# Edits to a minibinder against a SpoVT-AbrB domain-containing protein

The starting design was a 72-residue minibinder of helices and strands, and it had no reliable placement on its target, a SpoVT-AbrB domain-containing protein from Thermoprotei. All structures and outcomes here are computed predictions, untested by experiment.

Target sequence: MDGQELRQRRGAPGYRVTKLPYRVRVYLNNQVLIPANLVRVLGISGLKYAVITVSYNGILITVKGVKLLRTRHTDSRQFTIPREVREAYGIRPGDEIEIIDIKPFRLS

Starting binder sequence: EAAKLRAFYRRVRDPDIRRIIRRVLRGNVRRVTFSPADPNSIYLNVEVESTTKPGTLIVARFAVPRRDIRGQ

In silico complex, binder last:
Amino acid sequence: MDGQELRQRRGAPGYRVTKLPYRVRVYLNNQVLIPANLVRVLGISGLKYAVITVSYNGILITVKGVKLLRTRHTDSRQFTIPREVREAYGIRPGDEIEIIDIKPFRLS
Amino acid sequence: EAAKLRAFYRRVRDPDIRRIIRRVLRGNVRRVTFSPADPNSIYLNVEVESTTKPGTLIVARFAVPRRDIRGQ
């Protein structure tokens, strides 16, 4: 009994948003994974800093200047949800967020 | 800018929105603006500079129903 209900391909990104919306659970260390395939599709493997927009409980939060951290042995990236965001909006490990957009952070 | 947010806070009825505003006011509030959302709501837009990571700017936008604001 493996994967029988997984044939359904209806996910959040499929019904009225751009291709990016990516739903993800916050790790115990308040970090969020950006999978290697998504990093490649978005063309962000060279970014050290980003502008990331997330949605949480109907609130749209943009963090400008977030550092993209490398992971071991993969091309994925991680970022930490800033403490100010976590405290103000109540984001805790285990909660789901939706990454809406990732853009380069431009240093003039 | 923090003064704008405090003035708005006095008009807000919803306890959850008030709690968020109180927590935002603990930070270094750089900019507060309001913009149209839909006929029954406005967006509150707040920019806060991180106290732990200088140069990092946190921008949040959330809808506040007009019925939750005194004088609307």

Each candidate was made from, and compared with, the parent sequence, meaning the best design up to that point.

## Candidate 1: G27H

G27H, in a binder loop, made predicted binding weaker. Neither the glycine nor the histidine version settled convincingly on the target, so no contact could account for the difference. Gly27 was retained.

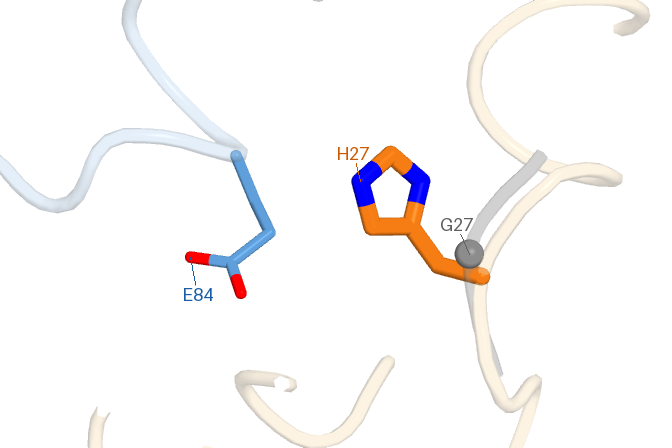
G27H is shown with target Glu84, with the old side chain in gray, the new one in orange and the target in blue. Throughout, dashed lines are the polar contacts of just the one model drawn; the text counts only contacts that most of the models share.

## Candidate 2: K53Q

K53Q, in another loop, made predicted binding much stronger. The previously unplaced binder now had a defined position, in which Gln53 hydrogen-bonded to the backbone of target Thr80 and rested against target Pro82. A neutral amide may suit this stretch of backbone better than lysine's longer, charged side chain. This candidate became the parent sequence.

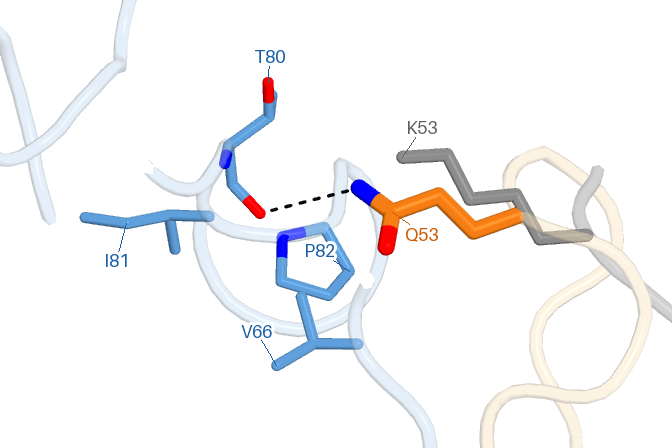
K53Q is shown with target Val66, Thr80, Ile81 and Pro82.

## Candidate 3: I20R

I20R, in the binder's second helix, gave a far poorer predicted binder and was dropped. Ile20 had packed against target Tyr89, whereas the arginine version could not be placed with confidence. The aromatic ring probably needed a nonpolar partner, and burying a charge beside it would be costly.

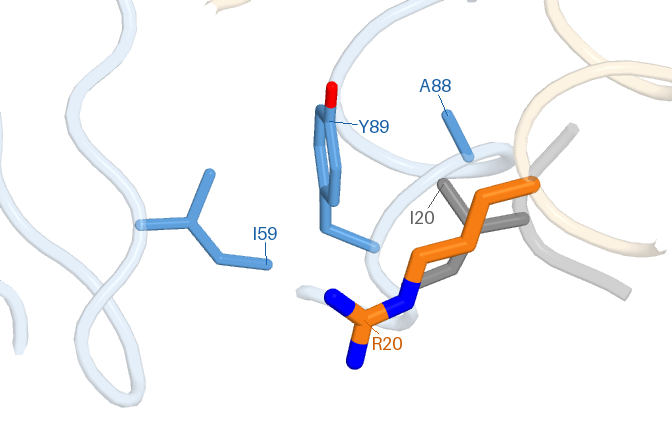
I20R is shown with target Ile59, Ala88 and Tyr89.

## Candidate 4: F62L

F62L, in the binder's third strand, was predicted to be helpful. Phe62 and Leu62 both lay against target Ile59, so the gain came with no change of partner. The smaller, more flexible leucine may have fitted that hydrophobic surface more comfortably than a rigid ring. The parent sequence now carried K53Q+F62L.

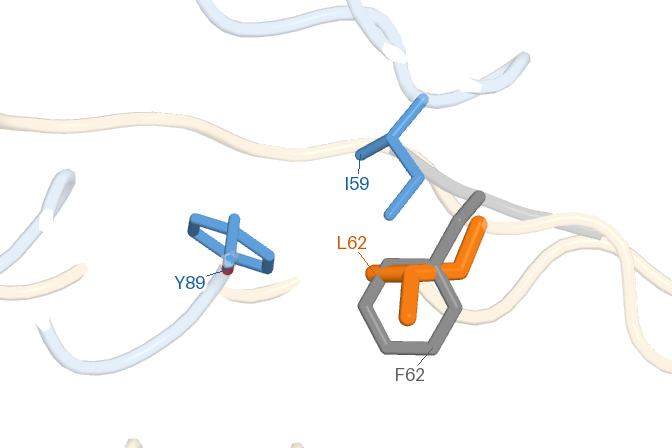
F62L is shown with target Ile59 and Tyr89.

## Candidate 5: A60F

A60F, on the same strand, was expected to hurt and was not kept. Ala60 had touched target Tyr89, and Phe60 reached target Val85 and Ala88 as well. Elsewhere, however, binder Thr52 lost its hydrogen bond to target Glu84, and binder Arg61 and Leu62 stopped packing against target Leu60 and Ile59, respectively. Making room for the ring seems to have disturbed the surrounding interface.

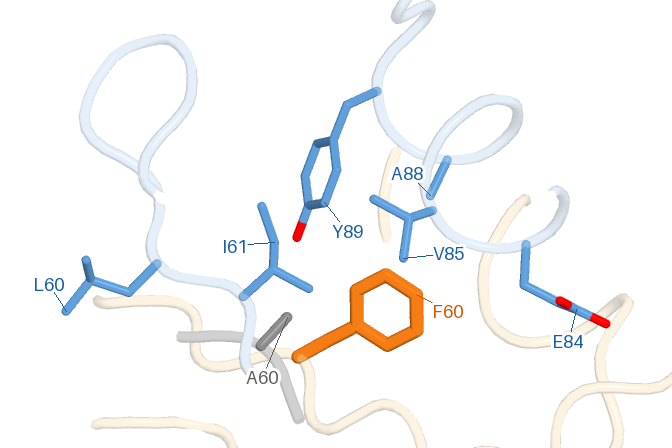
A60F is shown with target residues including Leu60, Glu84, Val85, Ala88 and Tyr89.

## Candidate 6: Q53P

With Q53P, predicted binding was much weaker. Gln53 had leaned on target Pro82, but Pro53 held no consistent contact, and the hydrogen bond from binder Thr56 to the backbone of target Gly65 disappeared. Proline lacks a side-chain amide and restricts the backbone, so it may have reshaped the loop. Gln53 stayed.

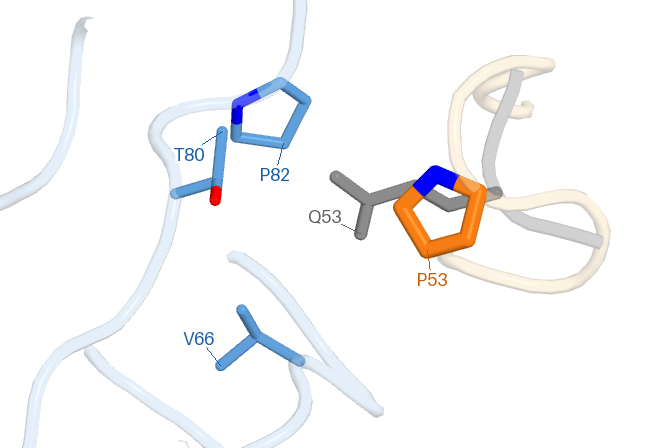
Q53P is shown with target Val66, Thr80 and Pro82.

## Candidate 7: A60Y

A60Y left predicted binding about the same. Tyr60 kept alanine's contact with target Tyr89 and added target Val85. Binder Glu47 gained a salt bridge to target Lys64, binder Thr52 a hydrogen bond to the backbone of target Arg83, and binder Val59 packing against target Thr62. As with Phe60, binder Leu62 came away from target Ile59, but here the gains may have offset the disruption. The parent sequence kept Ala60.

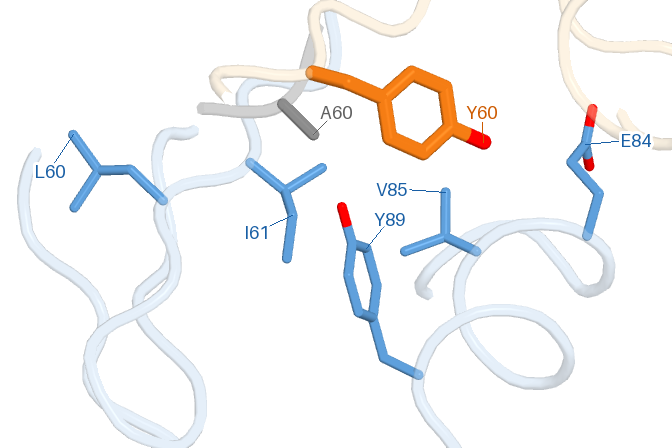
A60Y is shown with target Leu60, Ile61, Glu84, Val85 and Tyr89.

## Candidate 8: T51Y

The loop edit T51Y was predicted to be harmless, though no improvement. Thr51 had hydrogen-bonded to target Glu84 through both backbone and side chain. Tyr51 preserved the backbone bond and packed against the glutamate, while binder Thr56 lost its bond to the backbone of target Gly65. The lost bonds were apparently dispensable or compensated. The edit was not carried forward.

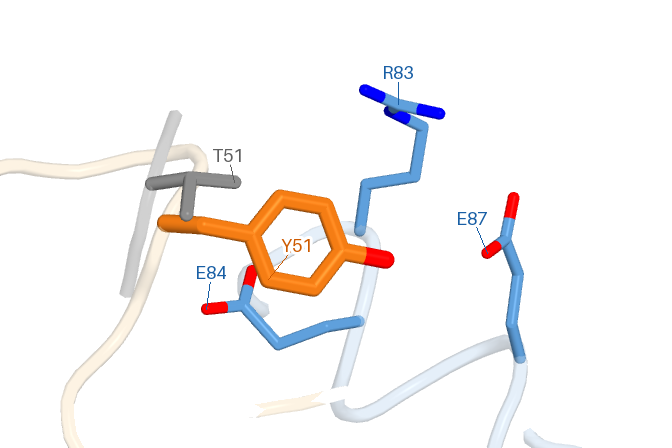
T51Y is shown with target Arg83, Glu84 and Glu87.

## Candidate 9: V59Y

V59Y, in the third strand, produced a poorer predicted binder. Both residues made a backbone-to-backbone hydrogen bond with target Thr62, as paired strands do, and Tyr59 also laid its ring against that residue. The contacts did not explain the decline, and Val59 remained.

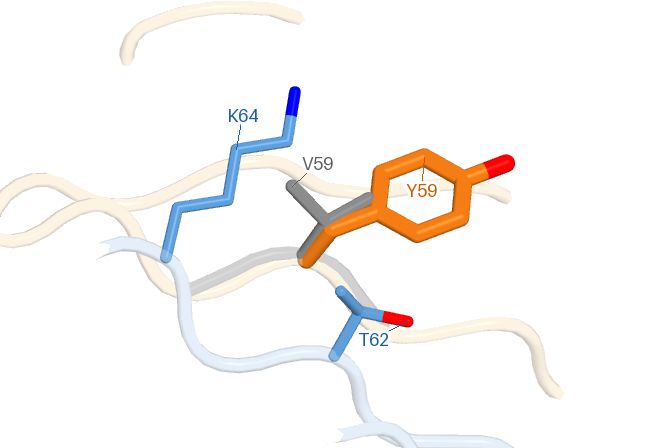
V59Y is shown with target Thr62 and Lys64.

## Candidate 10: I58G

I58G was predicted to be very harmful. From the third strand, Ile58 had nestled against target Pro82, Glu84 and Val85, where a loop enters a helix. With glycine, the binder no longer had a dependable position. Removing the side chain probably emptied that site and may also have loosened the strand, and the edit was discarded.

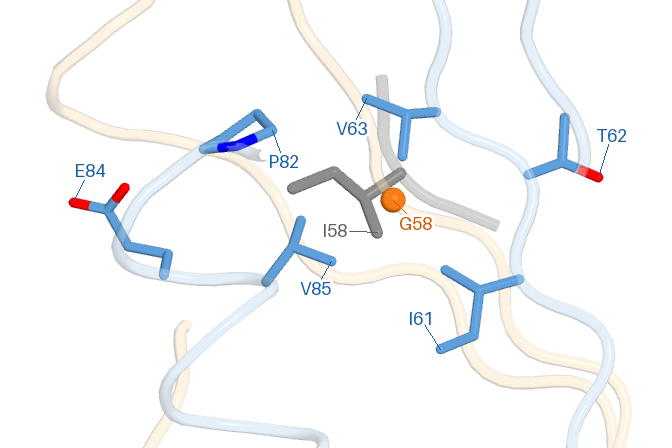
I58G is shown with target residues including Val63, Pro82, Glu84 and Val85.

## Candidate 11: Q53K

Q53K restored the starting lysine, now alongside binder Leu62, and predicted binding was weaker. Lys53 found no lasting replacement for glutamine's contact with target Pro82. Hydrogen bonds from the side chain of binder Thr51 to target Glu84 and from binder Thr56 to target Gly65 also went. Gln53, which was kept, appeared to help organize the whole loop.

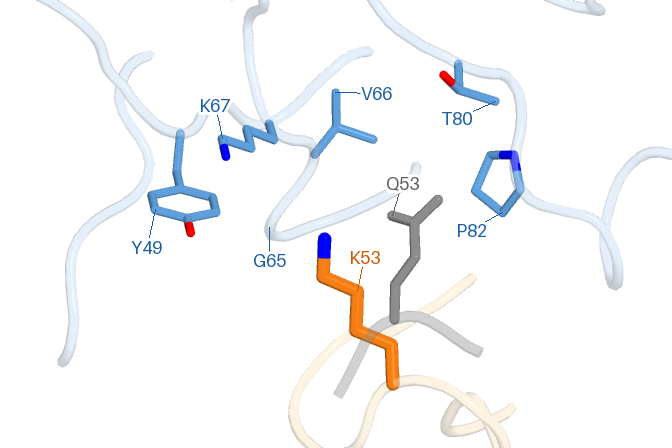
Q53K is shown with target residues including Gly65, Lys67, Thr80 and Pro82.

## Candidate 12: I58V

I58V shortened the side chain by one carbon and gave a much poorer predicted binder. Val58 still met target Val85 but no longer reached target Pro82 or Glu84. Because valine is also hydrophobic and favors strands, the loss suggested that isoleucine's reach mattered. The parent sequence was unchanged.

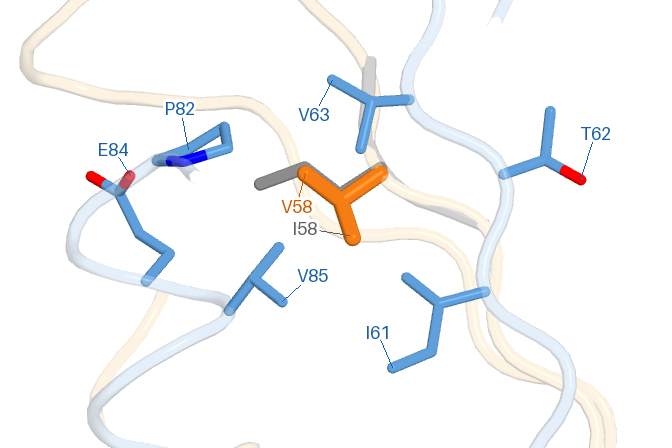
I58V is shown with target residues including Val63, Pro82, Glu84 and Val85.

## Candidate 13: R61K

R61K, which preserved the positive charge, was expected to hurt. Like Arg61, Lys61 paired with the backbone of target Leu60 and packed against that residue. These matching contacts left the preference unexplained, and arginine stayed in the third strand.

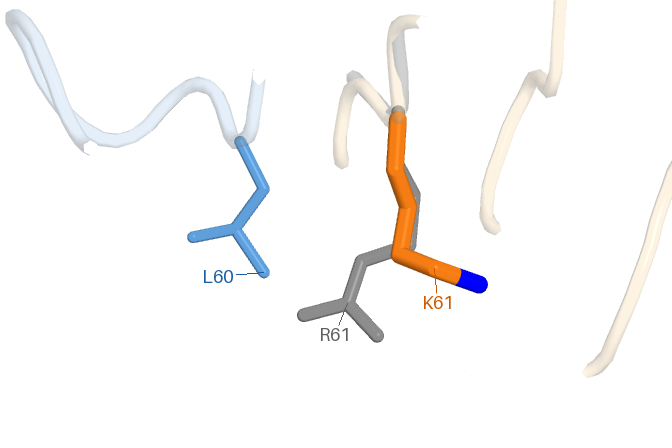
R61K is shown with target Leu60.

## Candidate 14: A60V

After A60V, predicted binding was far weaker. Ala60 had sat against target Tyr89, but the valine version had no trustworthy placement. Size alone could not be the cause, since phenylalanine cost less and tyrosine was tolerated. Valine branches right beside the backbone, where space may be tight, whereas those rings sit one carbon farther out. Ala60 was retained.

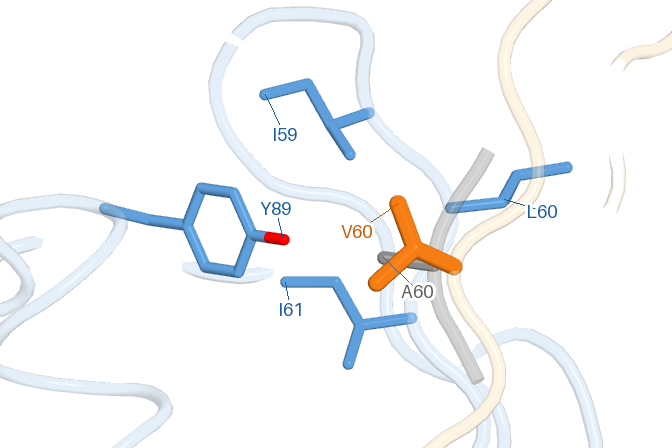
A60V is shown with target Ile59, Leu60, Ile61 and Tyr89.

## Candidate 15: I58R

I58R was expected to hurt badly and was set aside. Isoleucine's packing against target Pro82, Glu84 and Val85 gave way to an uncertain binding position. Although arginine could in principle pair with the glutamate, its long, charged side chain was probably a poor substitute for a close hydrophobic fit.

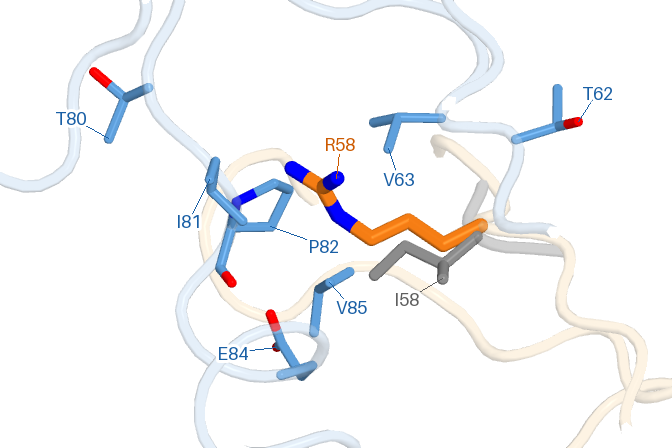
I58R is laid onto the pose of the parent sequence, with target residues including Val63, Pro82, Glu84 and Val85.

## Candidate 16: T56V

T56V, in the loop before the third strand, gave a far better predicted binder. Thr56 had hydrogen-bonded to the backbone of target Gly65, while Val56 only grazed target Val63, Lys64, Gly65, Val66 and Pro82. Such light contacts did not readily explain so large a gain. Possibly a methyl group suited these partly nonpolar surroundings better than a hydroxyl, which is costly to remove from water. The edit joined the parent sequence.

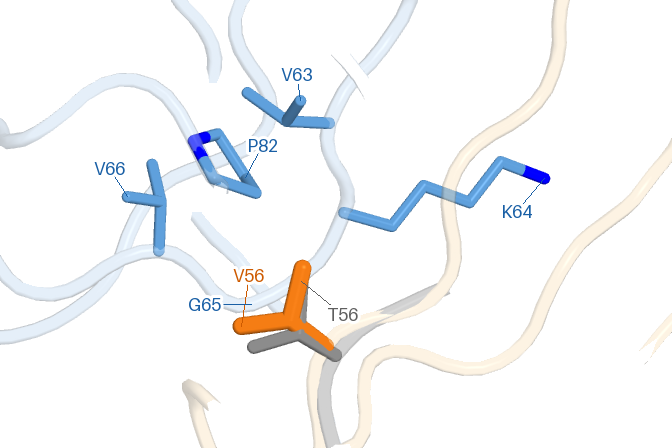
T56V is shown with target Val63, Lys64, Gly65, Val66 and Pro82.

## Candidate 17: T51Q

T51Q made no appreciable difference to predicted binding. Gln51 gave up threonine's side-chain hydrogen bond to target Glu84 but kept the backbone one, again suggesting that the hydroxyl contributed little. Thr51 stayed in place.

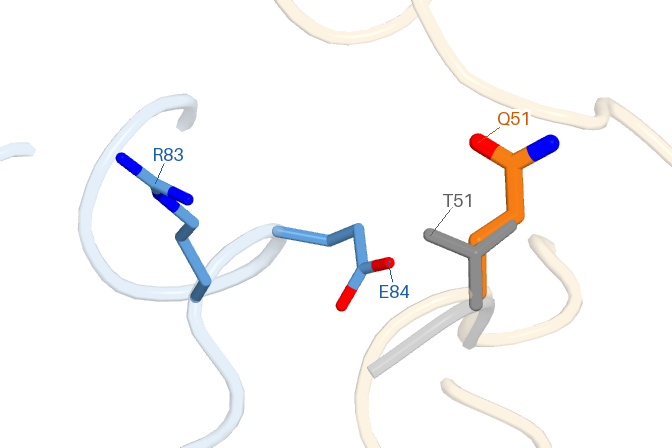
T51Q is shown with target Arg83 and Glu84.

## Candidate 18: T51E

T51E was predicted to be essentially neutral and was not adopted. The side-chain hydrogen bond to target Glu84 was lost, yet the backbone bond survived despite the like charges. Binder position 51 seemed to act mainly through its backbone.

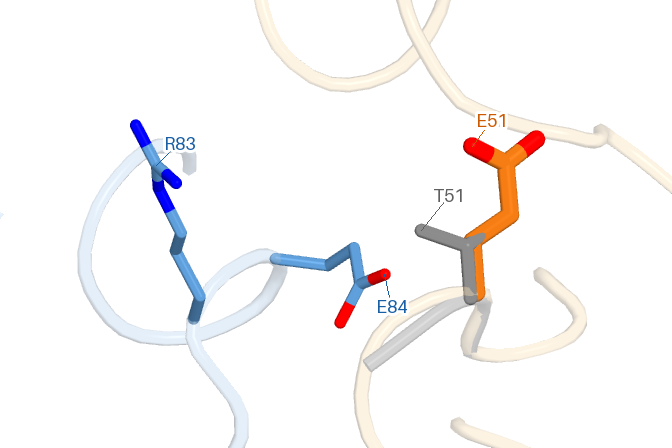
T51E is shown with target Arg83 and Glu84.

## The resulting design and what the target wants

The best design carried K53Q+F62L+T56V. It had a confidently modelled interface and much stronger predicted binding than the start.

Final binder sequence: EAAKLRAFYRRVRDPDIRRIIRRVLRGNVRRVTFSPADPNSIYLNVEVESTTQPGVLIVARLAVPRRDIRGQ

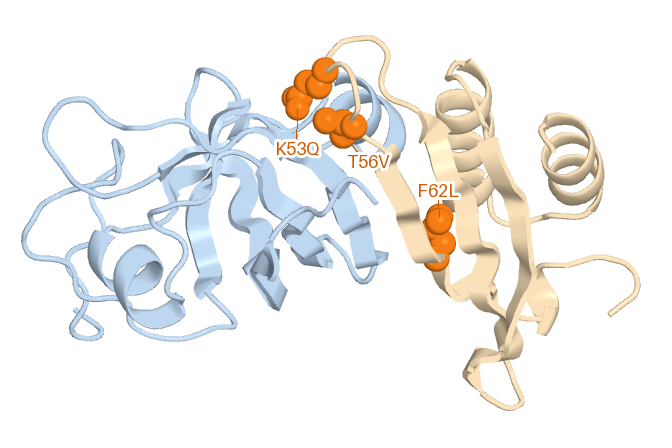
The whole final complex is shown with the target in pale blue, the binder in pale orange and the side chains that differ from the start as orange spheres.

The predictions favored a binder that paired a strand with the target, joining the backbones of binder Leu57, Val59 and Arg61 to target Lys64, Thr62 and Leu60, respectively. Along that binder strand they preferred isoleucine at 58 against target Pro82, Glu84 and Val85, alanine at 60 against target Tyr89, with tyrosine tolerated, and leucine at 62 against target Ile59 and Tyr89. From the binder's second helix, nonpolar Ile20 and Val24 also covered target Tyr89, while binder Arg23 lay against target Glu87 and Ala88 and hydrogen-bonded to the former's backbone.

In the binder loop, Ser50, Thr51 and Thr52 supplied hydrogen bonds to target Glu84, although position 51 also accepted aromatic, amide and acidic side chains. The predictions favored glutamine at binder position 53, reaching target Thr80 and Pro82, and valine over threonine at binder position 56.

Within the binder, they argued against arginine at 20 or 58, a shorter side chain at 58, valine or phenylalanine at 60, and proline or lysine at 53. Histidine at 27, tyrosine at 59 and lysine at 61 were also disfavored, for less clear reasons. Overall, the predictions favored closely fitted nonpolar side chains around an undisturbed strand pairing, and extra contacts alone did not make a better predicted binder.